Side-chain choices for a minibinder against DNA polymerase subunit beta

This site on DNA polymerase subunit beta, from unclassified Eubacteriales, mixes nonpolar side chains with acidic and other polar groups. A binder has to cover the greasy patches without stripping water from polar groups and leaving them unpartnered. The starting design, a 74-residue minibinder, meets this surface with two helices.

Target sequence: MKEITPEIQQMLEELKEEVLKIAGSDVKKIILFGSYARGDYEEESDIDVMILVGSDNSKKYDNEIVDTQTDLCIKYGKVVMPLFYSYQYYKEKENSMPLYINVKNEGVTVYDAA

Starting binder: MAARRFAMRLLDRIENKLLRFARLYIRFARQQARDGGPEVLDDVRRLADRADRITLAFDRRGRRAARARRRRRR

A model of the two together, with the target as the first chain:
């Protein structure tokens, strides 16, 4: 199982800071998932991040994250994929929606408001 | 030069990732056609919109780099 490198840790910290600037106290959790959470990532693997917000309308952040995502991808030469979803919807469907099942089973918490 | 090609390859990787997610959601929605939910279709639309906006964001940065290169062209 590979650990996350200091470079990727720094990238995740920068992403967290920008997400908190964008959505503030609406952010409930930030969860790393996919190969980086499992520890079986490769050099070209994408960094998958789920951002769970208290608002039911999570798509309102989709446009606001674009510049952050683009700048981080360029700075680090890695694909980072930040996806906003409703915390309530995630809890409701964590045992049925395929993406949410993966996050529940393998996710690594990067930030927790609680 | 190398910086521009690097950014374009990176954009391709981002777009390919978004397409892979969209294909997974579409496959899932088709499998669930008898009882699929509208949330899956909305997720596909959100991914398509993201791909369009990221393309524009990369294009804007590329135009700035090209203007800077033209100023220093020798």
């Amino acid at each position: 199982m590979k650990e996350i490198t200091p470079e990727i840790q720094q990238m995740l910290e920068e992403l967290k800071e920008e997400v908190l600037k964008i959505a503030g106290s609406d952010v409930k959790k930030i969860i790393l998932f996919g190969s980086y959470a499992r520890g079986d990532y490769e050099e070209e693997s994408d960094i998958d991040v789920m951002i769970l917000v208290g608002s039911d309308n999570s798509k309102k952040y989709d446009n606001e994250i674009v510049d952050t995502q683009t700048d981080l991808c360029i700075k680090y030469g890695k694909v980072v994929m930040p996806l906003f979803y409703s915390y309530q919807y995630y809890k409701e469907k964590e045992n049925s929606m395929p993406l949410y099942i993966n996050v529940k089973n393998e996710g690594v918490t990067v930030y927790d408001a609680a | 030069m190398a910086a521009r090609r690097f950014a374009m390859r990176l954009l391709d990787r981002i777009e390919n990732k978004l397409l892979r997610f969209a294909r997974l959601y579409i496959r899932f929605a088709r499998q669930q056609a008898r009882d699929g939910g509208p949330e899956v279709l909305d997720d596909v639309r959100r991914l398509a919109d993201r791909a369009d906006r990221i393309t524009l964001a990369f294009d804007r940065r590329g135009r700035r780099a090209a203007r800077a290169r033209r100023r220093r062209r020798r």

All structures and outcomes here are computed predictions, and none comes from an experiment. Each design is made from, and compared with, the template: the leading design at that point, initially the starting binder. Residues are the binder's unless marked as the target's.

Design 1. Problem: Is the binder predicted to be worse than the template after Lys17His/Arg50Trp? Solution: Yes, it is predicted to bind far worse. In the template, Lys17 forms salt bridges with target Asp46 and Asp48, while Arg50 pairs with target Asp62 and hydrogen-bonds to target Gln69 and the target Pro82 backbone. The variant cannot be placed reliably on the target. Losing positive charge beside these acids is a plausible cause, though neither substitution is tested alone.

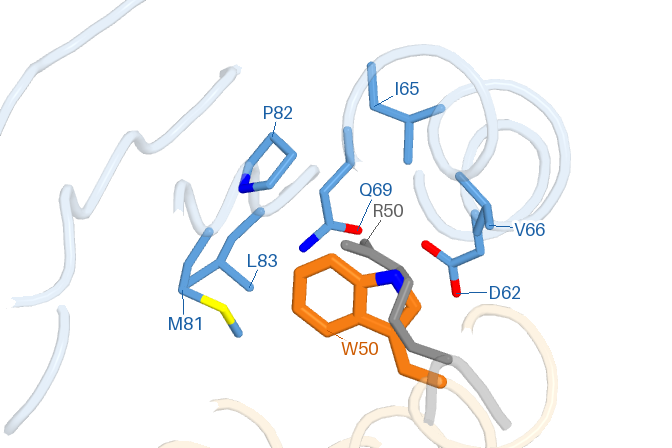
Arg50Trp near target Asp62, Gln69 and Pro82, with the old side chain gray, the new one orange and target residues blue. The close-ups each come from a single predicted structure, whose polar contacts are dashed; the text counts only contacts that most of the models share.

Design 2. Problem: What verdict would you give Ala22Ile for binding the target? Solution: Favourable; predicted binding goes up. Neither side chain makes lasting contact with the target, but nearby Tyr25 now rests against target Pro98. The larger isoleucine may act indirectly, by steadying its neighbours. Ala22Ile joins the template.

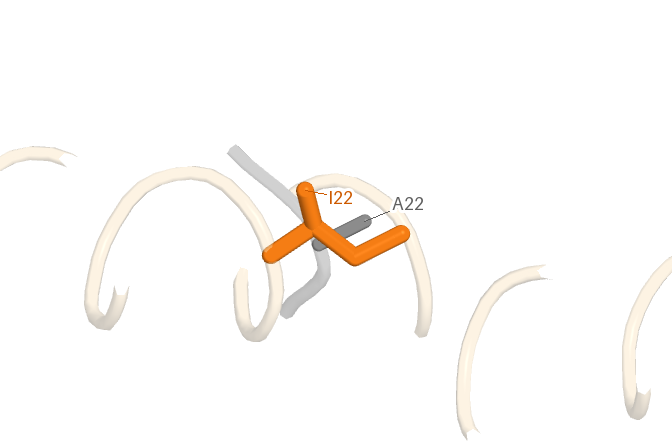
Ala22Ile, with no target residue near enough to draw.

Design 3. Problem: Does Ala57Ser sacrifice binding strength? Solution: Yes, predicted strength is sacrificed. Ala57 lies against target Thr70, whereas serine hydrogen-bonds to target Asp67 and Thr70. Elsewhere, Tyr25 loses target Pro98. A hydroxyl must give up water to form such bonds, so they may bring no net gain. The template keeps alanine.

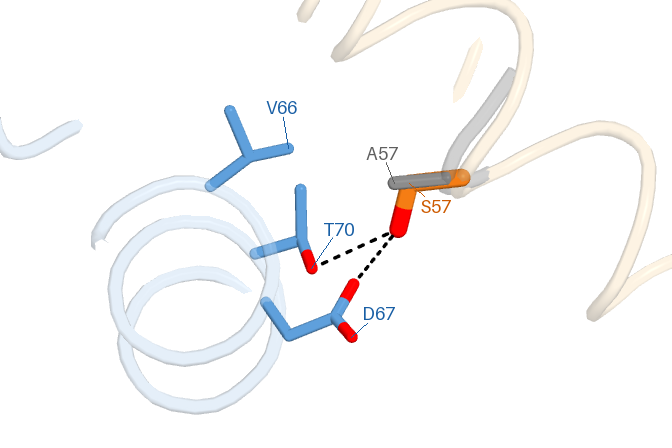
Ala57Ser beside target Val66, Asp67 and Thr70.

Design 4. Problem: How does Leu10Phe/Phe58Tyr look for binding? Solution: Poor; modelled binding deteriorates. Position 10 shifts from target Ile74 and Gly77 to target Cys73 and Val79. Phe58 covers target Thr70 and Ile74, but tyrosine only grazes the threonine. Ile14, Phe21 and Tyr25 also lose contacts, suggesting that the bulkier pair disturbs the seating of the first helix. Neither substitution is kept.

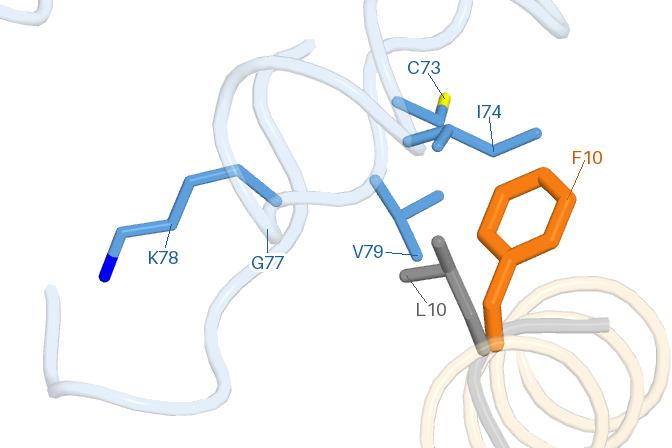
Leu10Phe among target Cys73, Ile74, Gly77 and Val79.

Design 5. Problem: Would Ile54Ala/Ala57Ser make the binder better? Solution: Probably not; the prediction is far worse. The template sets Ile54 against target Val66 and Gln69, and Ala57 against target Thr70. No dependable bound arrangement emerges for the variant. Serine alone is already unfavourable on this template, and removing the isoleucine's nonpolar bulk appears to deepen the loss. The template stands.

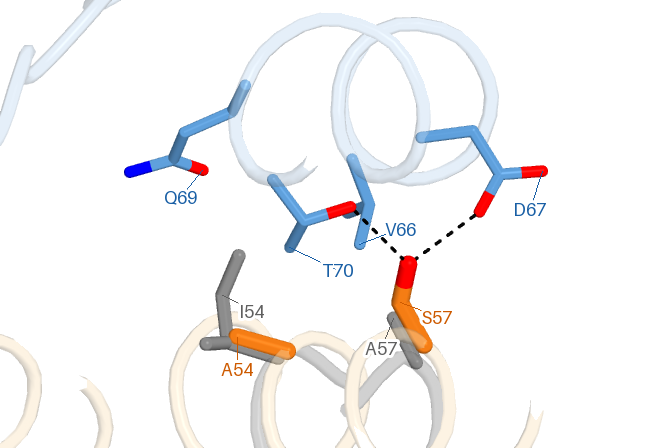
Ile54Ala/Ala57Ser facing target Val66, Asp67, Gln69 and Thr70.

Design 6. Problem: If we swap in Leu18Tyr/Asp43Glu, does the binder hold onto the target any differently? Solution: Yes, it is predicted to hold on better. Tyr18 keeps leucine's contact with target Met81 and adds a hydrogen bond to target Gln69. Asp43 only brushes target Tyr85 and Met97, while the longer glutamate lies against that tyrosine and hydrogen-bonds to it. Extra reach at either position could explain the gain, and both substitutions enter the template.

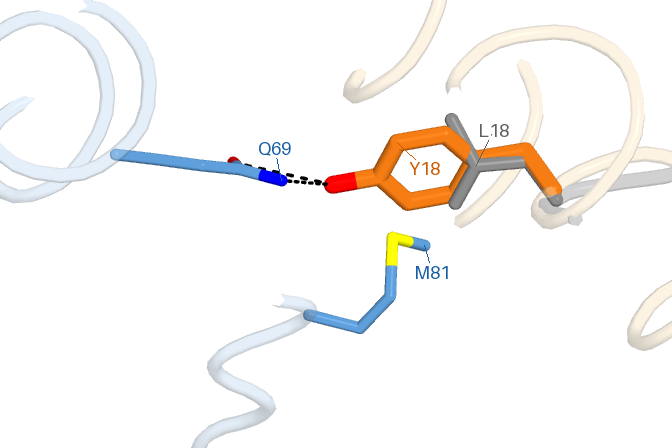
Leu18Tyr beside target Gln69 and Met81.

Design 7. Problem: Is the binder worse than the template after Leu10Arg/Phe21Ile? Solution: Yes, its computed binding is far worse. Leu10 touches target Cys73 and Ile74, where the charged arginine finds no lasting partner. Phe21 spans target Met81, Leu83 and Leu99, but isoleucine meets target Val79 instead. Phe6, Arg13 and Leu24 lose contacts too, as though the first helix slips without these nonpolar anchors. The pair is dropped.

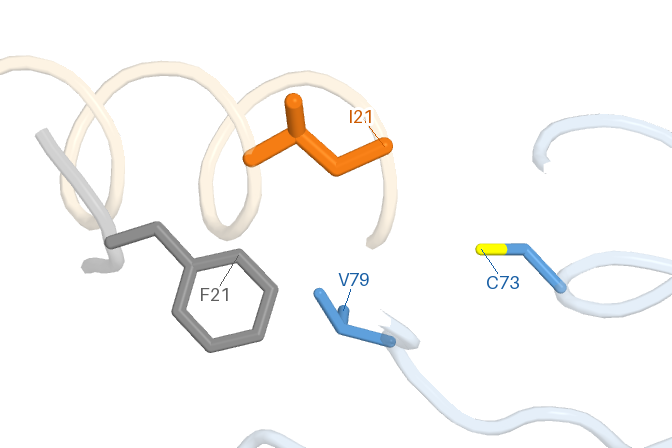
Phe21Ile near target Cys73 and Val79, with the old binder laid onto the new pose.

Design 8. Problem: What verdict would you give Leu24Ile? Solution: Neutral; predicted binding is essentially flat. Leucine touches target Pro98 and Leu99, and its isomer retains only the proline. The lost contact apparently matters little here. Leu24 stays in the template.

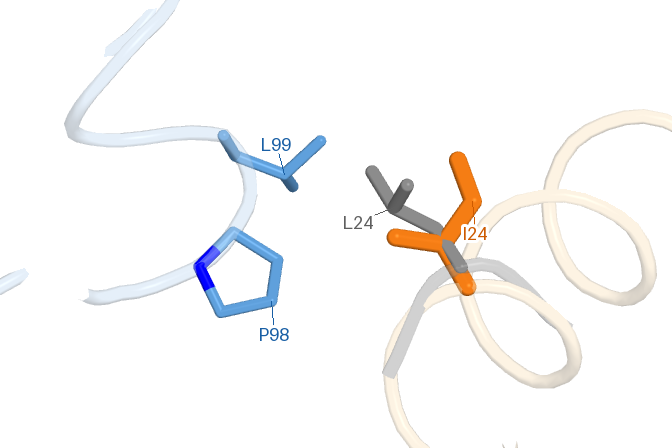
Leu24Ile next to target Pro98 and Leu99.

Design 9. Problem: Does Glu39Gly/Glu43His sacrifice binding strength? Solution: Yes, a great deal of predicted strength is lost. Glu39 hydrogen-bonds to target Tyr89 and Glu43 to target Tyr85, but the variant's placement is too uncertain to assign contacts. Both carboxylates disappear, and glycine may also loosen the second helix; these possible causes cannot be separated. The template is unchanged.

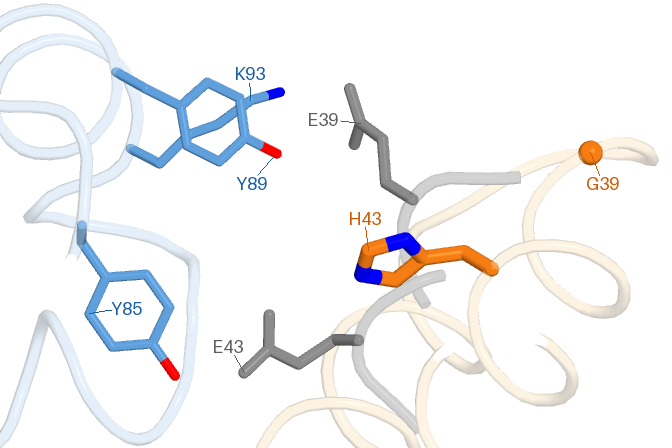
Glu39Gly/Glu43His near target Tyr85, Tyr89 and Lys93, with the variant laid onto the earlier design's pose.

Design 10. Problem: How does Tyr18Val/Ile54Thr look for binding? Solution: Poor; binding is expected to deteriorate. Val18 still touches target Met81 but cannot supply tyrosine's hydrogen bond to target Gln69. Thr54 bonds to that glutamine, yet gives up isoleucine's packing against target Gln69 and Thr70. Arg50 also loses its salt bridge to target Asp62. The smaller side chains probably fill the interface less well, and neither is kept.

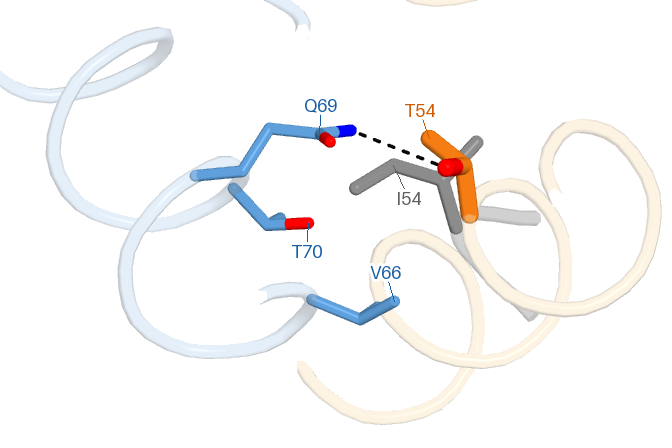
Ile54Thr beside target Val66, Gln69 and Thr70.

Design 11. Problem: Would Glu39Asp/Gly62Ile make the binder better? Solution: Probably, yes; predicted binding improves. The shorter Asp39 loses the hydrogen bond to target Tyr89, and position 62 has no persistent target partner before or after. Arg61 gains target Ile74, while Leu24 leaves target Pro98 and Leu99. These contacts do not readily explain the gain, although replacing a flexible glycine could steady the second helix. Both substitutions carry forward.

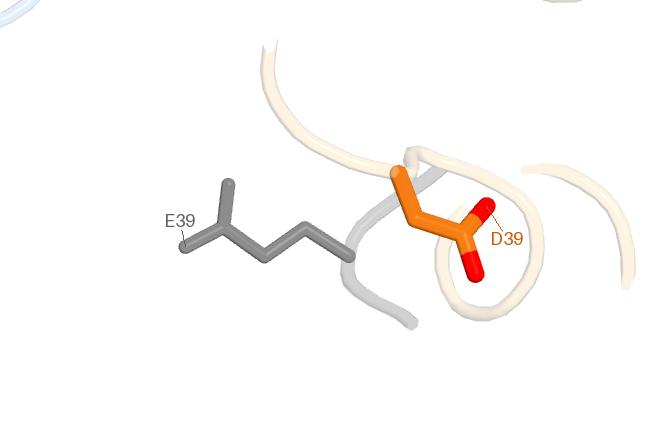
Glu39Asp, with the old binder laid onto the new pose and no target residue close enough to show.

Design 12. Problem: With Tyr25Ala/Arg53Glu swapped in, does the binder hold on any differently? Solution: Yes, its predicted hold weakens. Tyr25 covers target Met97, Pro98 and Leu99 and hydrogen-bonds to the proline's backbone; alanine keeps none of this. Glu53 retains target Val66 but loses arginine's hydrogen bond to target Asn63, and it brings negative charge toward an acidic target helix. Either change could be costly. The template remains as it is.

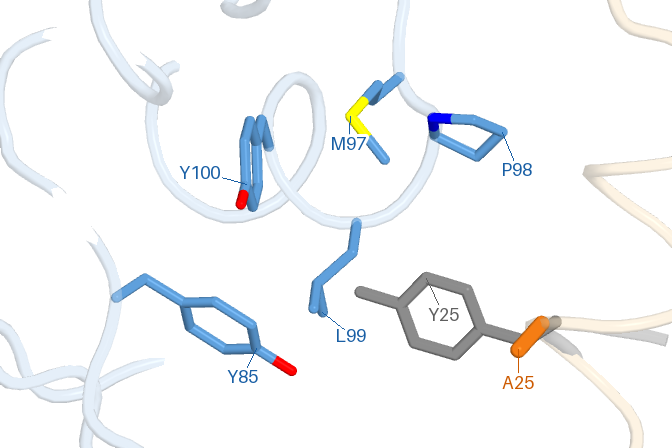
Tyr25Ala near target Tyr85, Met97, Pro98 and Leu99.

Design 13. Problem: Is the binder worse than the template after Tyr18Leu/Phe21Trp? Solution: No, it is predicted to bind better. Trp21 keeps phenylalanine's contacts with target Met81, Leu83 and Leu99 and extends to target Phe33 and Asp48. The restored Leu18 stays on target Met81 without the hydrogen bond to target Gln69. The broader ring plausibly fills this largely nonpolar patch better, perhaps helped by a smaller neighbour, but the credit belongs to the pair. This design becomes the template.

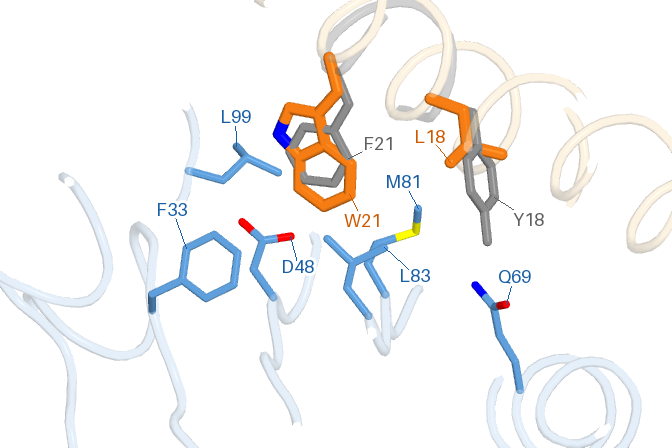
Tyr18Leu/Phe21Trp among target Phe33, Asp48, Gln69, Met81, Leu83 and Leu99.

Design 14. Problem: What verdict would you give Asp35Glu/Arg50Leu? Solution: Unfavourable; computed binding goes down. Position 35, in the binder's loop, does not steadily engage the target with either acid. Leu50 touches target Asp62 but cannot replace arginine's hydrogen bonds to target Gln69 and the target Pro82 backbone. The salt bridge from Asp42 to target Lys59 also goes. A thinner polar network is the likely cause, and neither substitution is retained.

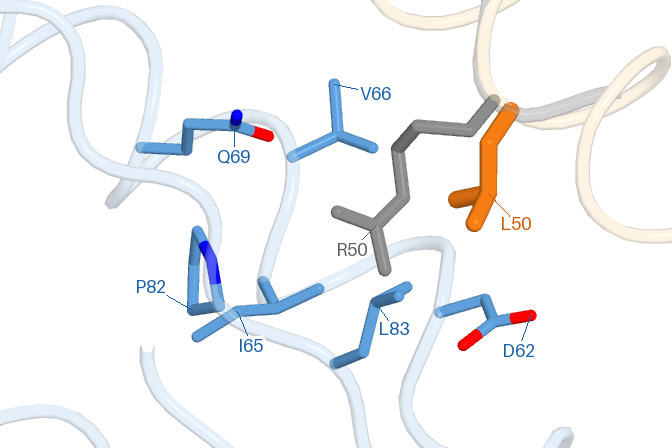
Arg50Leu near target Asp62, Gln69 and Pro82.

Design 15. Problem: Does Asp35Glu/Ala57Ser sacrifice binding strength? Solution: No, predicted strength is about preserved. Glu35 again has no regular target partner. Ser57 hydrogen-bonds to target Asp67 and Thr70 and this time also keeps alanine's packing against the threonine, although Arg61 loses its own. That retained packing may explain the milder result than in design 3, but the template and position 35 also differ. The pair is not adopted.

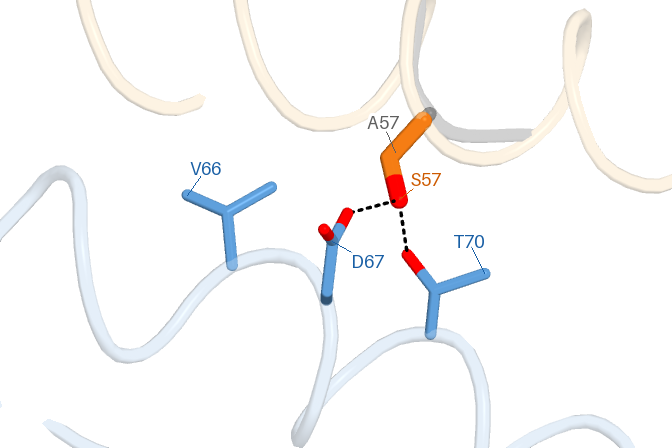
Ala57Ser facing target Val66, Asp67 and Thr70.

Design 16. Problem: How does Arg50Phe/Ala57Gly look for binding? Solution: Very poor; modelled binding deteriorates sharply. Phe50 leans on target Ile65 and Gln69 but lacks arginine's hydrogen bonds. Gly57 only skims target Val66 and Thr70, and Ile54 and Arg61 also lose that threonine. Missing polar bonds and a more flexible helix may both contribute. The template stands.

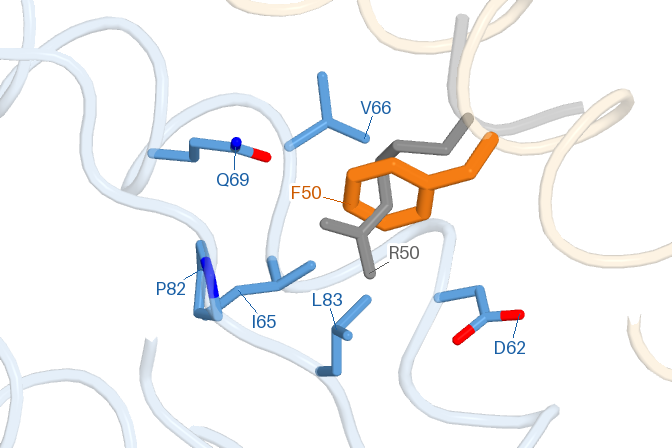
Arg50Phe among target Asp62, Ile65, Gln69 and Pro82.

Design 17. Problem: Would Leu24Phe/Tyr25Asn make the binder better? Solution: Probably not; it looks far worse in the prediction. Phe24 adds target Leu99 to leucine's contact with target Pro98, but Asn25 loses tyrosine's whole grip on the target loop from Met97 to Leu99. New contacts elsewhere, including Gln32 with target Met97, do not rescue the design. A ring next door seems no replacement for one at position 25. Both substitutions are discarded.

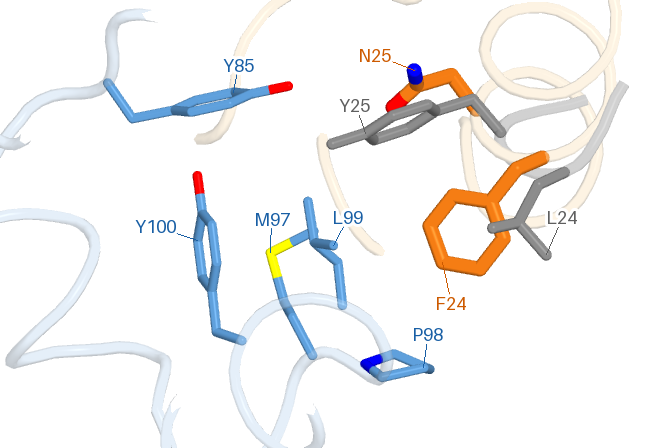
Leu24Phe/Tyr25Asn near target Met97, Pro98 and Leu99.

Design 18. Problem: If we swap in Leu10Pro/Tyr25Asp, does the binder hold on any differently? Solution: Yes, it is predicted to lose much of its hold. Leu10 rests on target Ile74, Gly77 and Lys78, and Tyr25 on target Met97, Pro98 and Leu99; neither replacement maintains contact. Proline probably distorts the first helix, while a short, charged aspartate is poorly suited to a nonpolar loop. The template is retained.

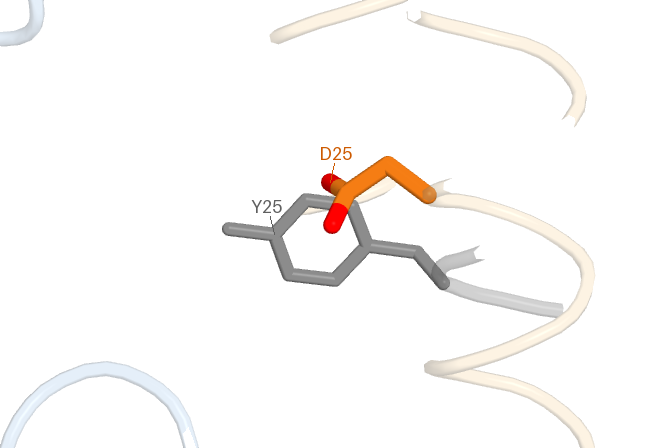
Tyr25Asp, with the old binder laid onto the new pose and no target residue within drawing range.

The best design overall is design 13, predicted to bind far better than the start, with a confidently modelled interface. It carries Phe21Trp/Ala22Ile/Glu39Asp/Asp43Glu/Gly62Ile, and position 18 is back to its original leucine.

Final binder: MAARRFAMRLLDRIENKLLRWIRLYIRFARQQARDGGPDVLDEVRRLADRADRITLAFDRRIRRAARARRRRRR

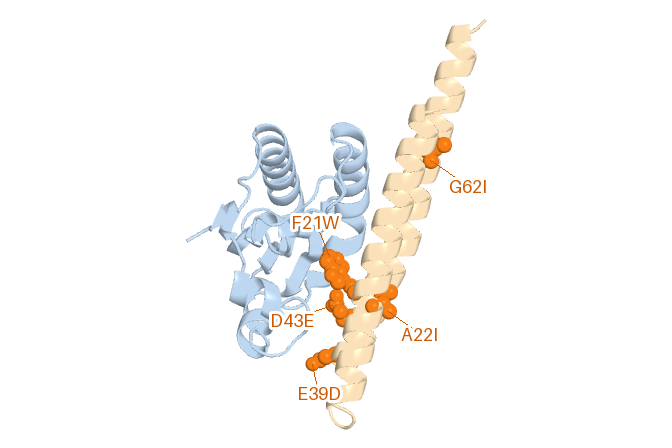
The whole final complex, with the target pale blue, the binder pale orange and side chains that differ from the start as orange spheres.

Along the first helix, the predictions favour broad nonpolar coverage: Leu10 by target Ile74, leucine or tyrosine at position 18 over target Met81, a large aromatic at 21 across target Met81, Leu83 and Leu99, and Tyr25 on the loop around target Pro98. The leading combination pairs Trp21 with Leu18. Alongside them, Arg13 and Lys17 meet the acidic patch of target Glu44, Asp46 and Asp48.

Along the second helix, they favour acids at 39 and 43 for target Tyr89 and Tyr85, and Arg50 for target Gln69 and the target Pro82 backbone. Nonpolar Ile54, Ala57 and Phe58 surround target Thr70, while Arg46, Arg60 and Arg61 complement the acids of that target helix. Isoleucines at 22 and 62 may give indirect support, though only the first is tested alone.

The predictions disfavour designs that shrink the aromatics at 21 or 25, shorten Ile54, replace Leu10 or Arg50, or remove charges that have target partners, with the caution that this evidence comes from paired substitutions. They also give no reason to prefer serine at 57: extra hydrogen bonds do not by themselves improve predicted binding.